Edits to a minibinder against a Stenotrophomonas peptidase domain protein

The target is a Peptidase S24/S26A/S26B/S26C domain-containing protein from Stenotrophomonas, or possibly one domain of it.

Target sequence: MEAVSLGDCSAGERTGASVAYVSVKDDLNAPALEAGDVLLVDLGVTRWGYDGVYVVDINGEPVVRFVQDRGGGRLYVYCLSLMDQGQSLPCEAVSILAAAKAVTKTRRIA

Starting binder sequence: QAFPPSSFSLFLPDPGGELYELSLRPAGESKEEALRRLERQYREYAKRDPELAEKAYRIFRRVIDRMQ

In silico complex, binder last:
Amino acid sequence: MEAVSLGDCSAGERTGASVAYVSVKDDLNAPALEAGDVLLVDLGVTRWGYDGVYVVDINGEPVVRFVQDRGGGRLYVYCLSLMDQGQSLPCEAVSILAAAKAVTKTRRIA
Amino acid sequence: QAFPPSSFSLFLPDPGGELYELSLRPAGESKEEALRRLERQYREYAKRDPELAEKAYRIFRRVIDRMQ
Repeated sequence: MEAVSLGDCSAGERTGASVAYVSVKDDLNAPALEAGDVLLVDLGVTRWGYDGVYVVDINGEPVVRFVQDRGGGRLYVYCLSLMDQGQSLPCEAVSILAAAKAVTKTRRIA
Repeated sequence: QAFPPSSFSLFLPDPGGELYELSLRPAGESKEEALRRLERQYREYAKRDPELAEKAYRIFRRVIDRMQ
């Protein structure tokens, strides 16, 4: 079973060894991401490549945002809980620091 | 302008099973203090995984360099 059609990532390859974790500190992206959740991120990703969750740099502050293609070379950067309050920016204006690959949800017990 | 409070941390895997934190530490740090701490954290982690250390360093260095 082959992993990828592009020539060559195979299934089971342990690649993108630039893995790190980011603690979600607020509920701006609820319900997908809630305070206390932990994101697995790929630090090797420095450009947008697909609609998803990224760590982006906004005026020197790294933040977790959804980033979605708007066509025409523009990306929409938003918080899930505030989708209408996002920004449409030229893709070169969106500074990508990492891509989120997975989330570990946490549950309050107190 | 003061360096913004660090609410952002990266936790890098340590082969021994623990997580190694790199962070923009709490409010009150100057840009110079943040840079010194980043350099120390980088040197410490690079002994274990130099490639990942460099990627993490680049992220925080870019953030620090852009502080107003």

All structures and outcomes described here come from model predictions, and none from experiment.

The first step edits the binder at F8->M/R58->T, and predicted binding is essentially unchanged. In its loop, M8 covers target V22, V55 and P62 as the phenylalanine did, and also reaches target V63, so a flexible hydrophobic chain appears able to replace the ring. In helix 2, R58 only grazed target T46, and T58 has no lasting contact. The starting design remains the current lead.

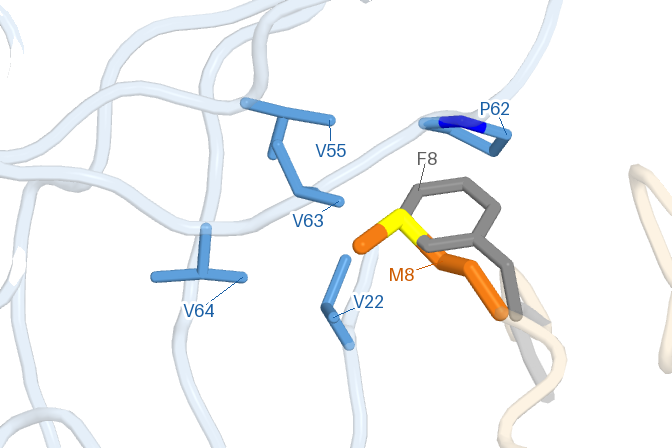
F8->M beside target V22, V55, P62 and V63, with the old side chain in gray, the new one in orange and target residues in blue. In every panel, a dashed line is a polar contact in that particular model; only those that persist from model to model count as bonds in the text.

Next comes E18->K/I59->L, which is predicted to strengthen binding greatly. Position 18, in strand 2, has no steady target contact with either charge. In helix 2, I59 lay against target L43 and L97, whereas L59 rests on L97 alone. Nearby, binder R62 gains a hydrogen bond to the backbone of target I96, and binder V63 reaches target L97. Leucine may let the helix settle better, though the two edits cannot be separated. Both enter the current lead.

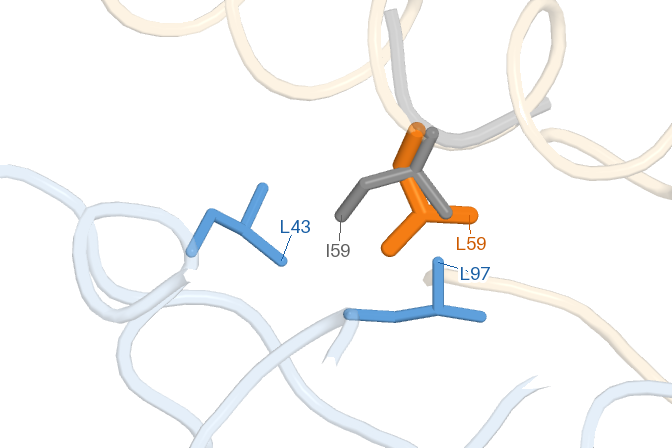
I59->L with target L43 and L97.

With S9->E/R62->A, predicted binding weakens sharply. E9, in strand 1, forms a salt bridge with target K25, which the serine did not contact. In helix 2, however, R62 hydrogen-bonded to target S95 and the I96 backbone and leaned on L97, while alanine merely brushes D57. The new salt bridge probably cannot repay that loss, and the current lead stays.

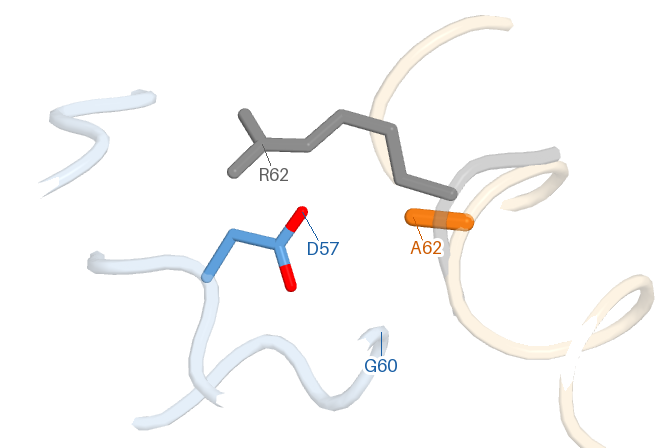
R62->A near target D57 and G60, with the old binder laid onto the new pose.

The pair P26->E/K55->L is predicted to strengthen binding. Loop position 26 makes no steady contact before or after. In helix 2, K55 hydrogen-bonded to target S18 and touched L43 and G44. L55 gives up the bond and G44 but still sits against S18 and L43. A nonpolar neighbor may suit target L43 better than a charged one, although E26 could contribute indirectly. Both edits are carried forward.

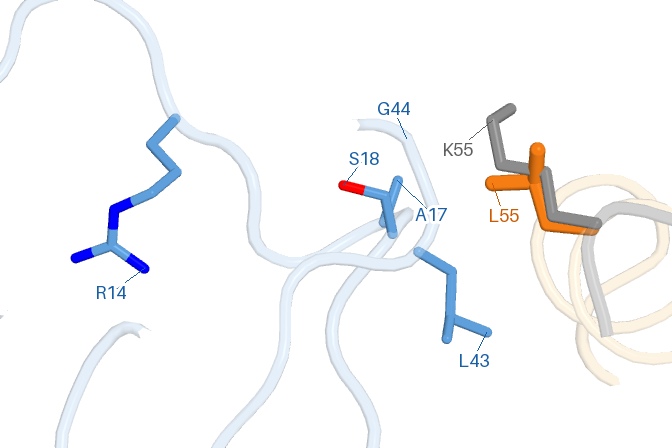
K55->L among target S18, L43 and G44.

Trying F8->R/R62->F gives much weaker predicted binding. The variant cannot be placed reliably on the target, so its new contacts are unknown. It puts a charge where F8 covered nonpolar target V22, V55 and P62, and a ring that cannot reproduce the hydrogen bonds of R62. Either could be costly, and neither is kept.

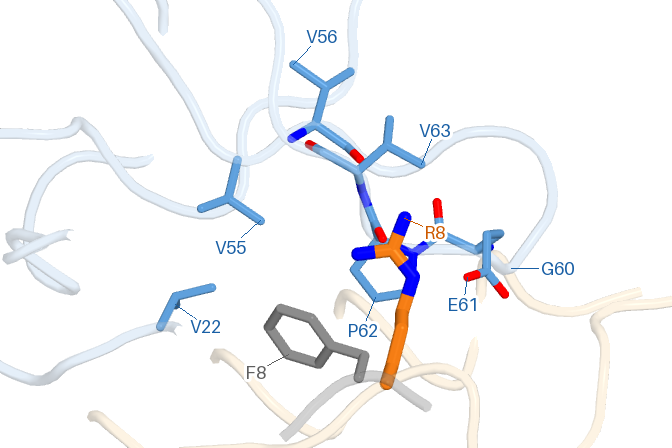
F8->R near target V22, V55 and P62, with the variant laid onto the earlier design's pose.

L52->F/R62->L is also predicted to weaken binding greatly, and its position on the target is too uncertain to read contacts from. In the current lead, L52 in helix 2 touches target S18, where a ring might crowd it. Leucine at 62 cannot hydrogen-bond to target S95 or I96, which alone might explain the result. The pair is dropped.

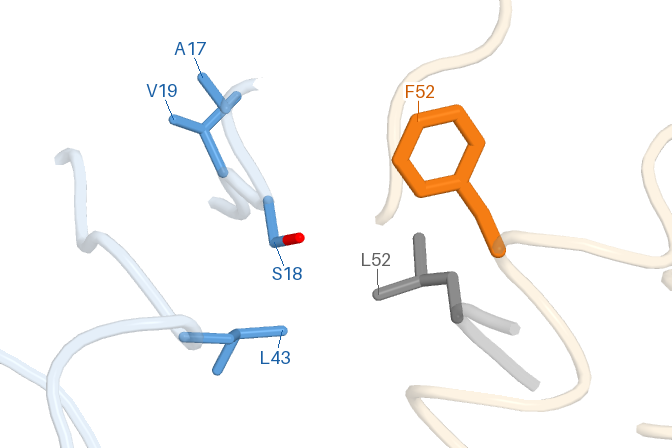
L52->F near target A17, S18, V19 and L43.

The step F3->P/D49->N is predicted to strengthen binding. Both positions are in loops, and neither holds a steady target contact in either form. The one gain is elsewhere, as binder L52 now meets target L43. Proline stiffens a loop and asparagine removes a charge, but the contacts do not explain the improvement. This variant becomes the current lead.

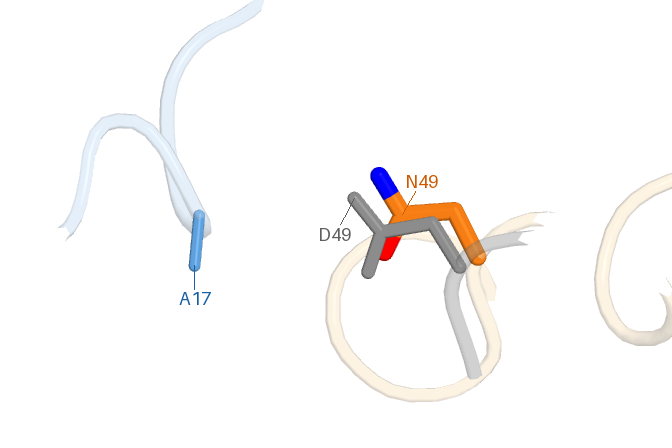
D49->N with target A17.

Editing two neighbors in helix 2, R62->A/V63->P, weakens predicted binding. Alanine again forfeits the bonds to target S95 and I96. Binder V63 lay on target G60, P62 and L97, and proline keeps the first two while trading L97 for D57. Proline also lacks the backbone NH that a helix normally uses. Either edit could be responsible, and both are set aside.

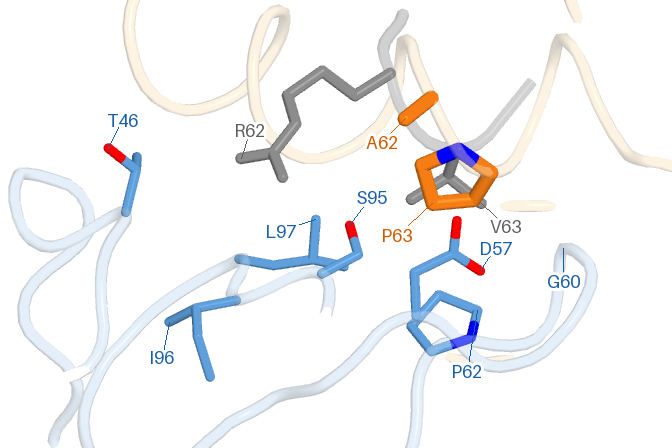
R62->A/V63->P with target D57, G60, P62, S95, I96 and L97.

For L10->I/V63->F, the prediction is far weaker binding. In strand 1, L10 rested on target L43, which isoleucine hardly reaches. F63 keeps the valine's contacts and adds target D57 and E61. Around it, binder R62 gains a salt bridge with target D57 but loses the I96 backbone, and binder L59 leaves target L97. The ring may be displacing its neighbors, so extra contacts need not mean a better fit. The current lead is unchanged.

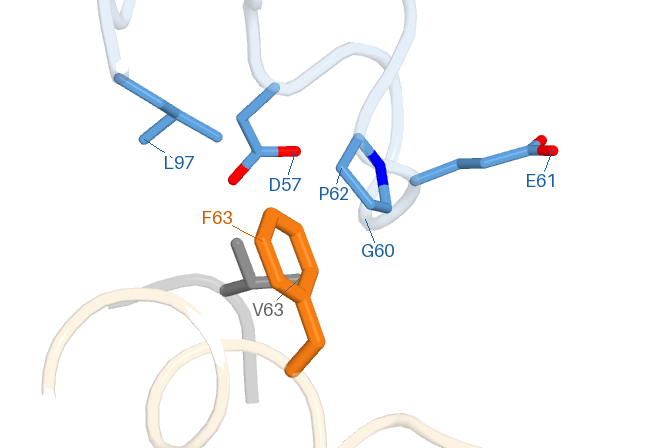
V63->F against target D57, G60, E61, P62 and L97.

F11->I/L52->V is predicted to weaken binding substantially. In strand 1, I11 preserves both the backbone hydrogen bond and the packing with target Y21, though an aromatic partner may suit that tyrosine better. The more visible change is at 52, where leucine spanned target S18, V19 and L43 and the shorter valine touches only A17. Lost reach is a plausible cause, and neither edit is retained.

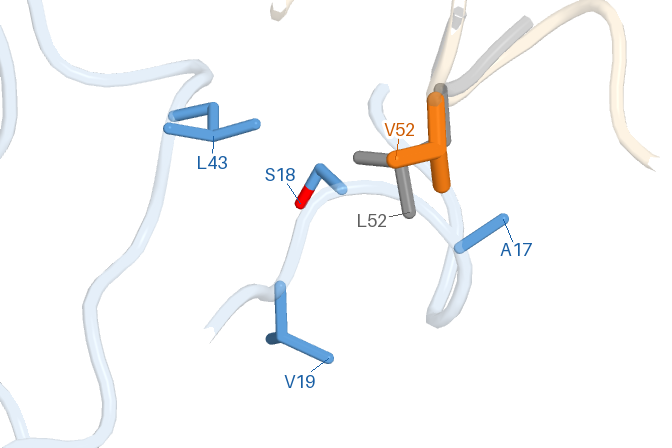
L52->V near target A17, S18, V19 and L43.

After L10->Y/L52->M, predicted binding is much weaker. Y10 keeps the leucine's contact with target L43 and adds V22, while M52 holds target S18 and V19 but loses L43. Tyrosine brings bulk and a hydroxyl to a nonpolar spot, and methionine is more flexible than leucine. The contacts do not single out a cause for so large a drop. Both leucines stay.

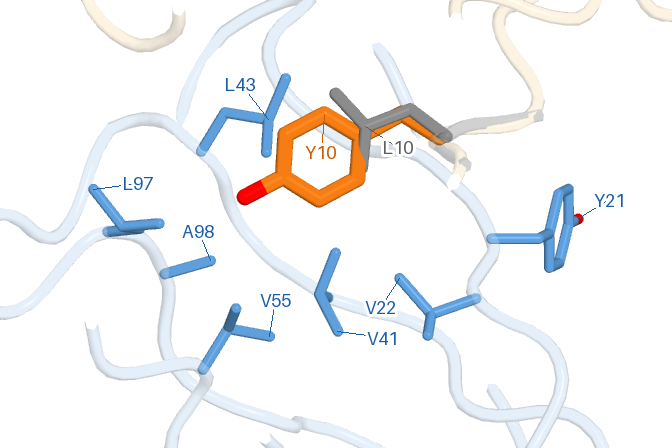
L10->Y with target V22, L43 and their neighbors.

The helix 2 edits E51->D/R66->K leave predicted binding about level. E51 only skimmed target A17, and D51 has no steady contact. R66 formed a salt bridge with target D57 and a hydrogen bond to S95. Lysine keeps the bridge and touches target N59 in place of S95, suggesting that the positive charge is what matters most here. With no gain, the current lead stands.

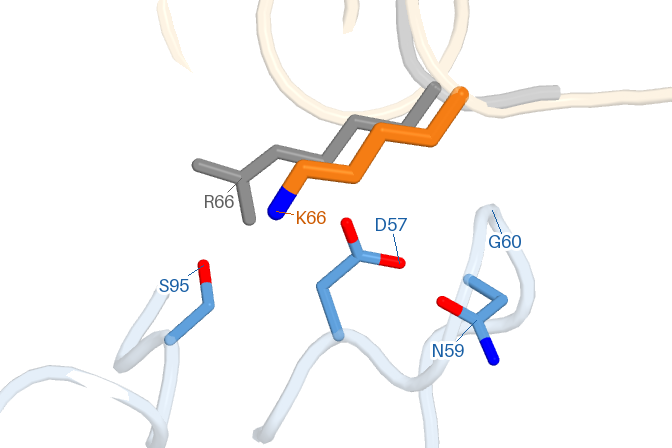
R66->K among target D57, N59, G60 and S95.

A large weakening of binding is predicted for F11->K/L59->G. K11 retains the backbone bond and packing with target Y21 and adds a hydrogen bond to S23. A backbone bond needs no particular side chain, so its survival says little about the value of the lost ring. G59 has almost no contact with target L97, which leucine covered, and glycine tends to destabilize helices. The edits are discarded.

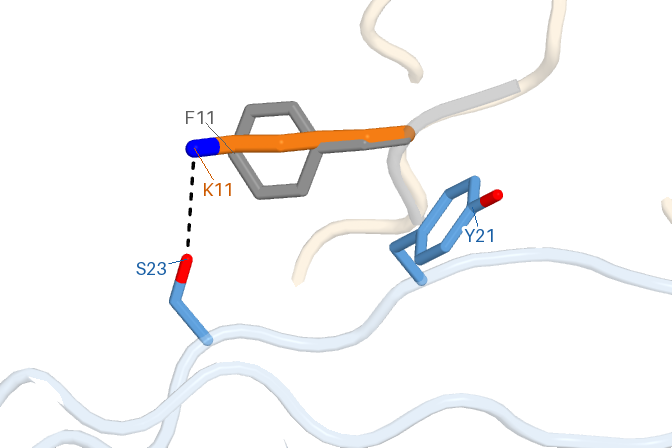
F11->K beside target Y21 and S23.

L24->A/L59->I is likewise predicted to weaken binding severely. Loop residue L24 lay on target P62, and alanine loses that contact. I59 still touches target L97, but binder R62 gives up the I96 backbone and bridges to D57, and binder V63 leaves target G60 and L97. This undoes the contacts that arrived with L59, supporting a preference for leucine, although A24 may share the cost. Neither edit is adopted.

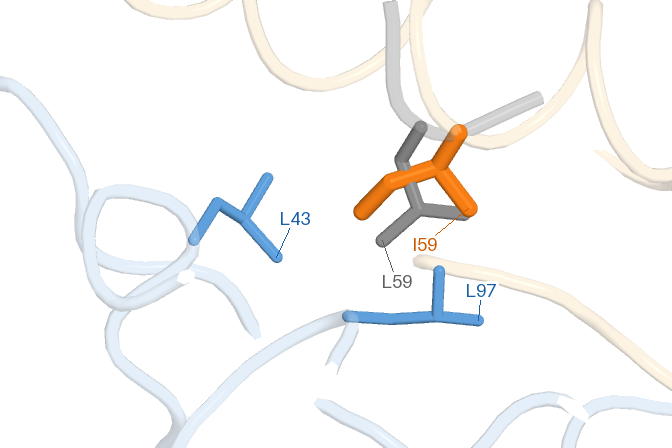
L59->I with target L43 and L97.

With S6->T/R66->H, predicted binding falls steeply. The binder shifts on the target, and in its loop T6 hydrogen-bonds to target R65 and the V64 backbone, where S6 only grazed K25. H66 touches target N59 but loses the salt bridge to D57 and the bond to S95. Histidine is shorter and mostly uncharged at neutral pH, which may be why it fails to stand in as lysine did. The current lead holds.

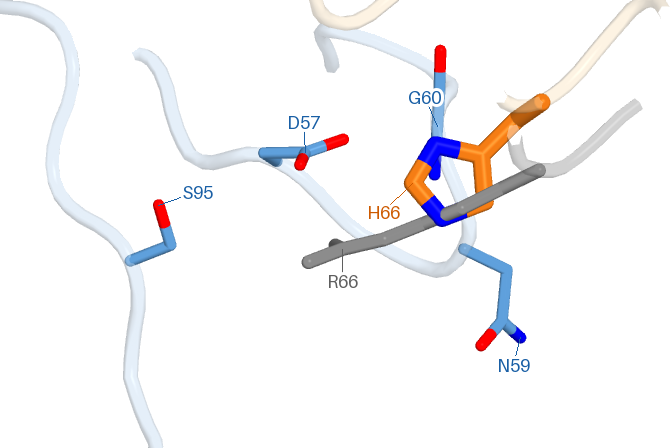
R66->H near target D57, N59, G60 and S95.

The combination V63->M/R66->A is predicted to weaken binding greatly. The binder again shifts. M63 keeps only target P62 of the valine's three partners, A66 touches target G60 with no bridge to D57, and binder R62 loses the I96 backbone. Both lost packing and lost charge could contribute, so the pair is not kept.

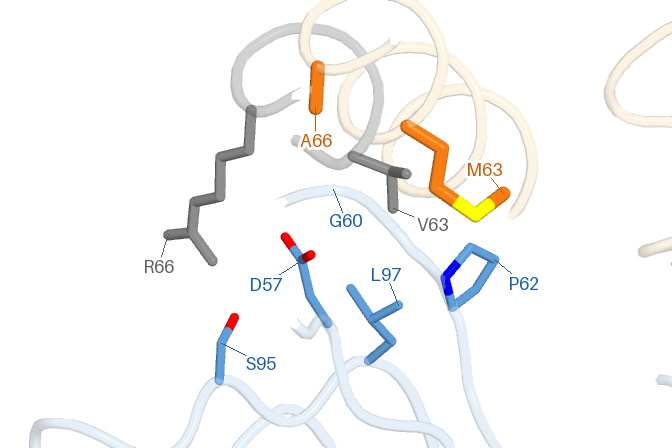
V63->M/R66->A with target D57, G60, P62, S95 and L97.

The best design overall carries F3->P/E18->K/P26->E/D49->N/K55->L/I59->L. It is predicted to bind far more strongly than the starting design, with a confidently modelled interface.

Final binder sequence: QAPPPSSFSLFLPDPGGKLYELSLREAGESKEEALRRLERQYREYAKRNPELAELAYRLFRRVIDRMQ

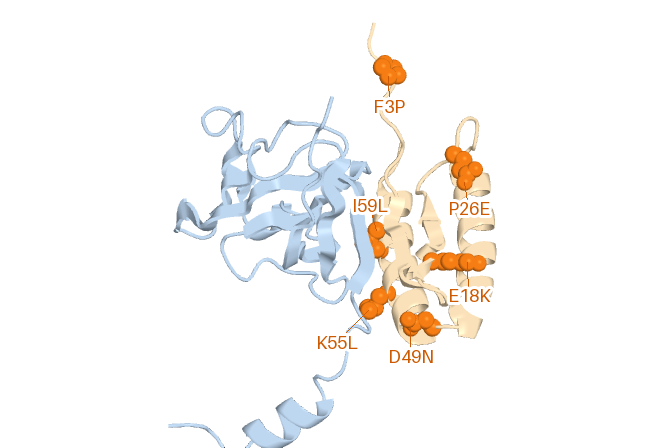
The whole final complex, with the target in pale blue, the binder in pale orange and side chains that differ from the start as orange spheres.

For this target, the predictions favor a binder that pairs a strand with target Y21 and covers the nearby nonpolar surface with closely fitting side chains. Binder F11 supplies the backbone bond and, with L19, packs against that tyrosine. Position 8 suits phenylalanine or methionine over target V22, V55 and P62, with binder L24 also on P62. Leucines at 10, 52 and 55 gather around target L43, leucine at 59 meets target L97, and a compact valine at 63 fits against target G60, P62 and L97.

The predictions also favor two positive side chains on helix 2: arginine at 62, for hydrogen bonds to target S95 and the I96 backbone, and arginine or lysine at 66, for the salt bridge with target D57. Every variant lacking either has weaker predicted binding, even when it gains polar contacts elsewhere. Other changes to avoid are a charge at 8 or 11, shorter, bulkier or beta-branched replacements for the interface leucines, and proline or a large side chain at 63. Because all edits come in pairs, these preferences are inferences, firmest where several variants agree.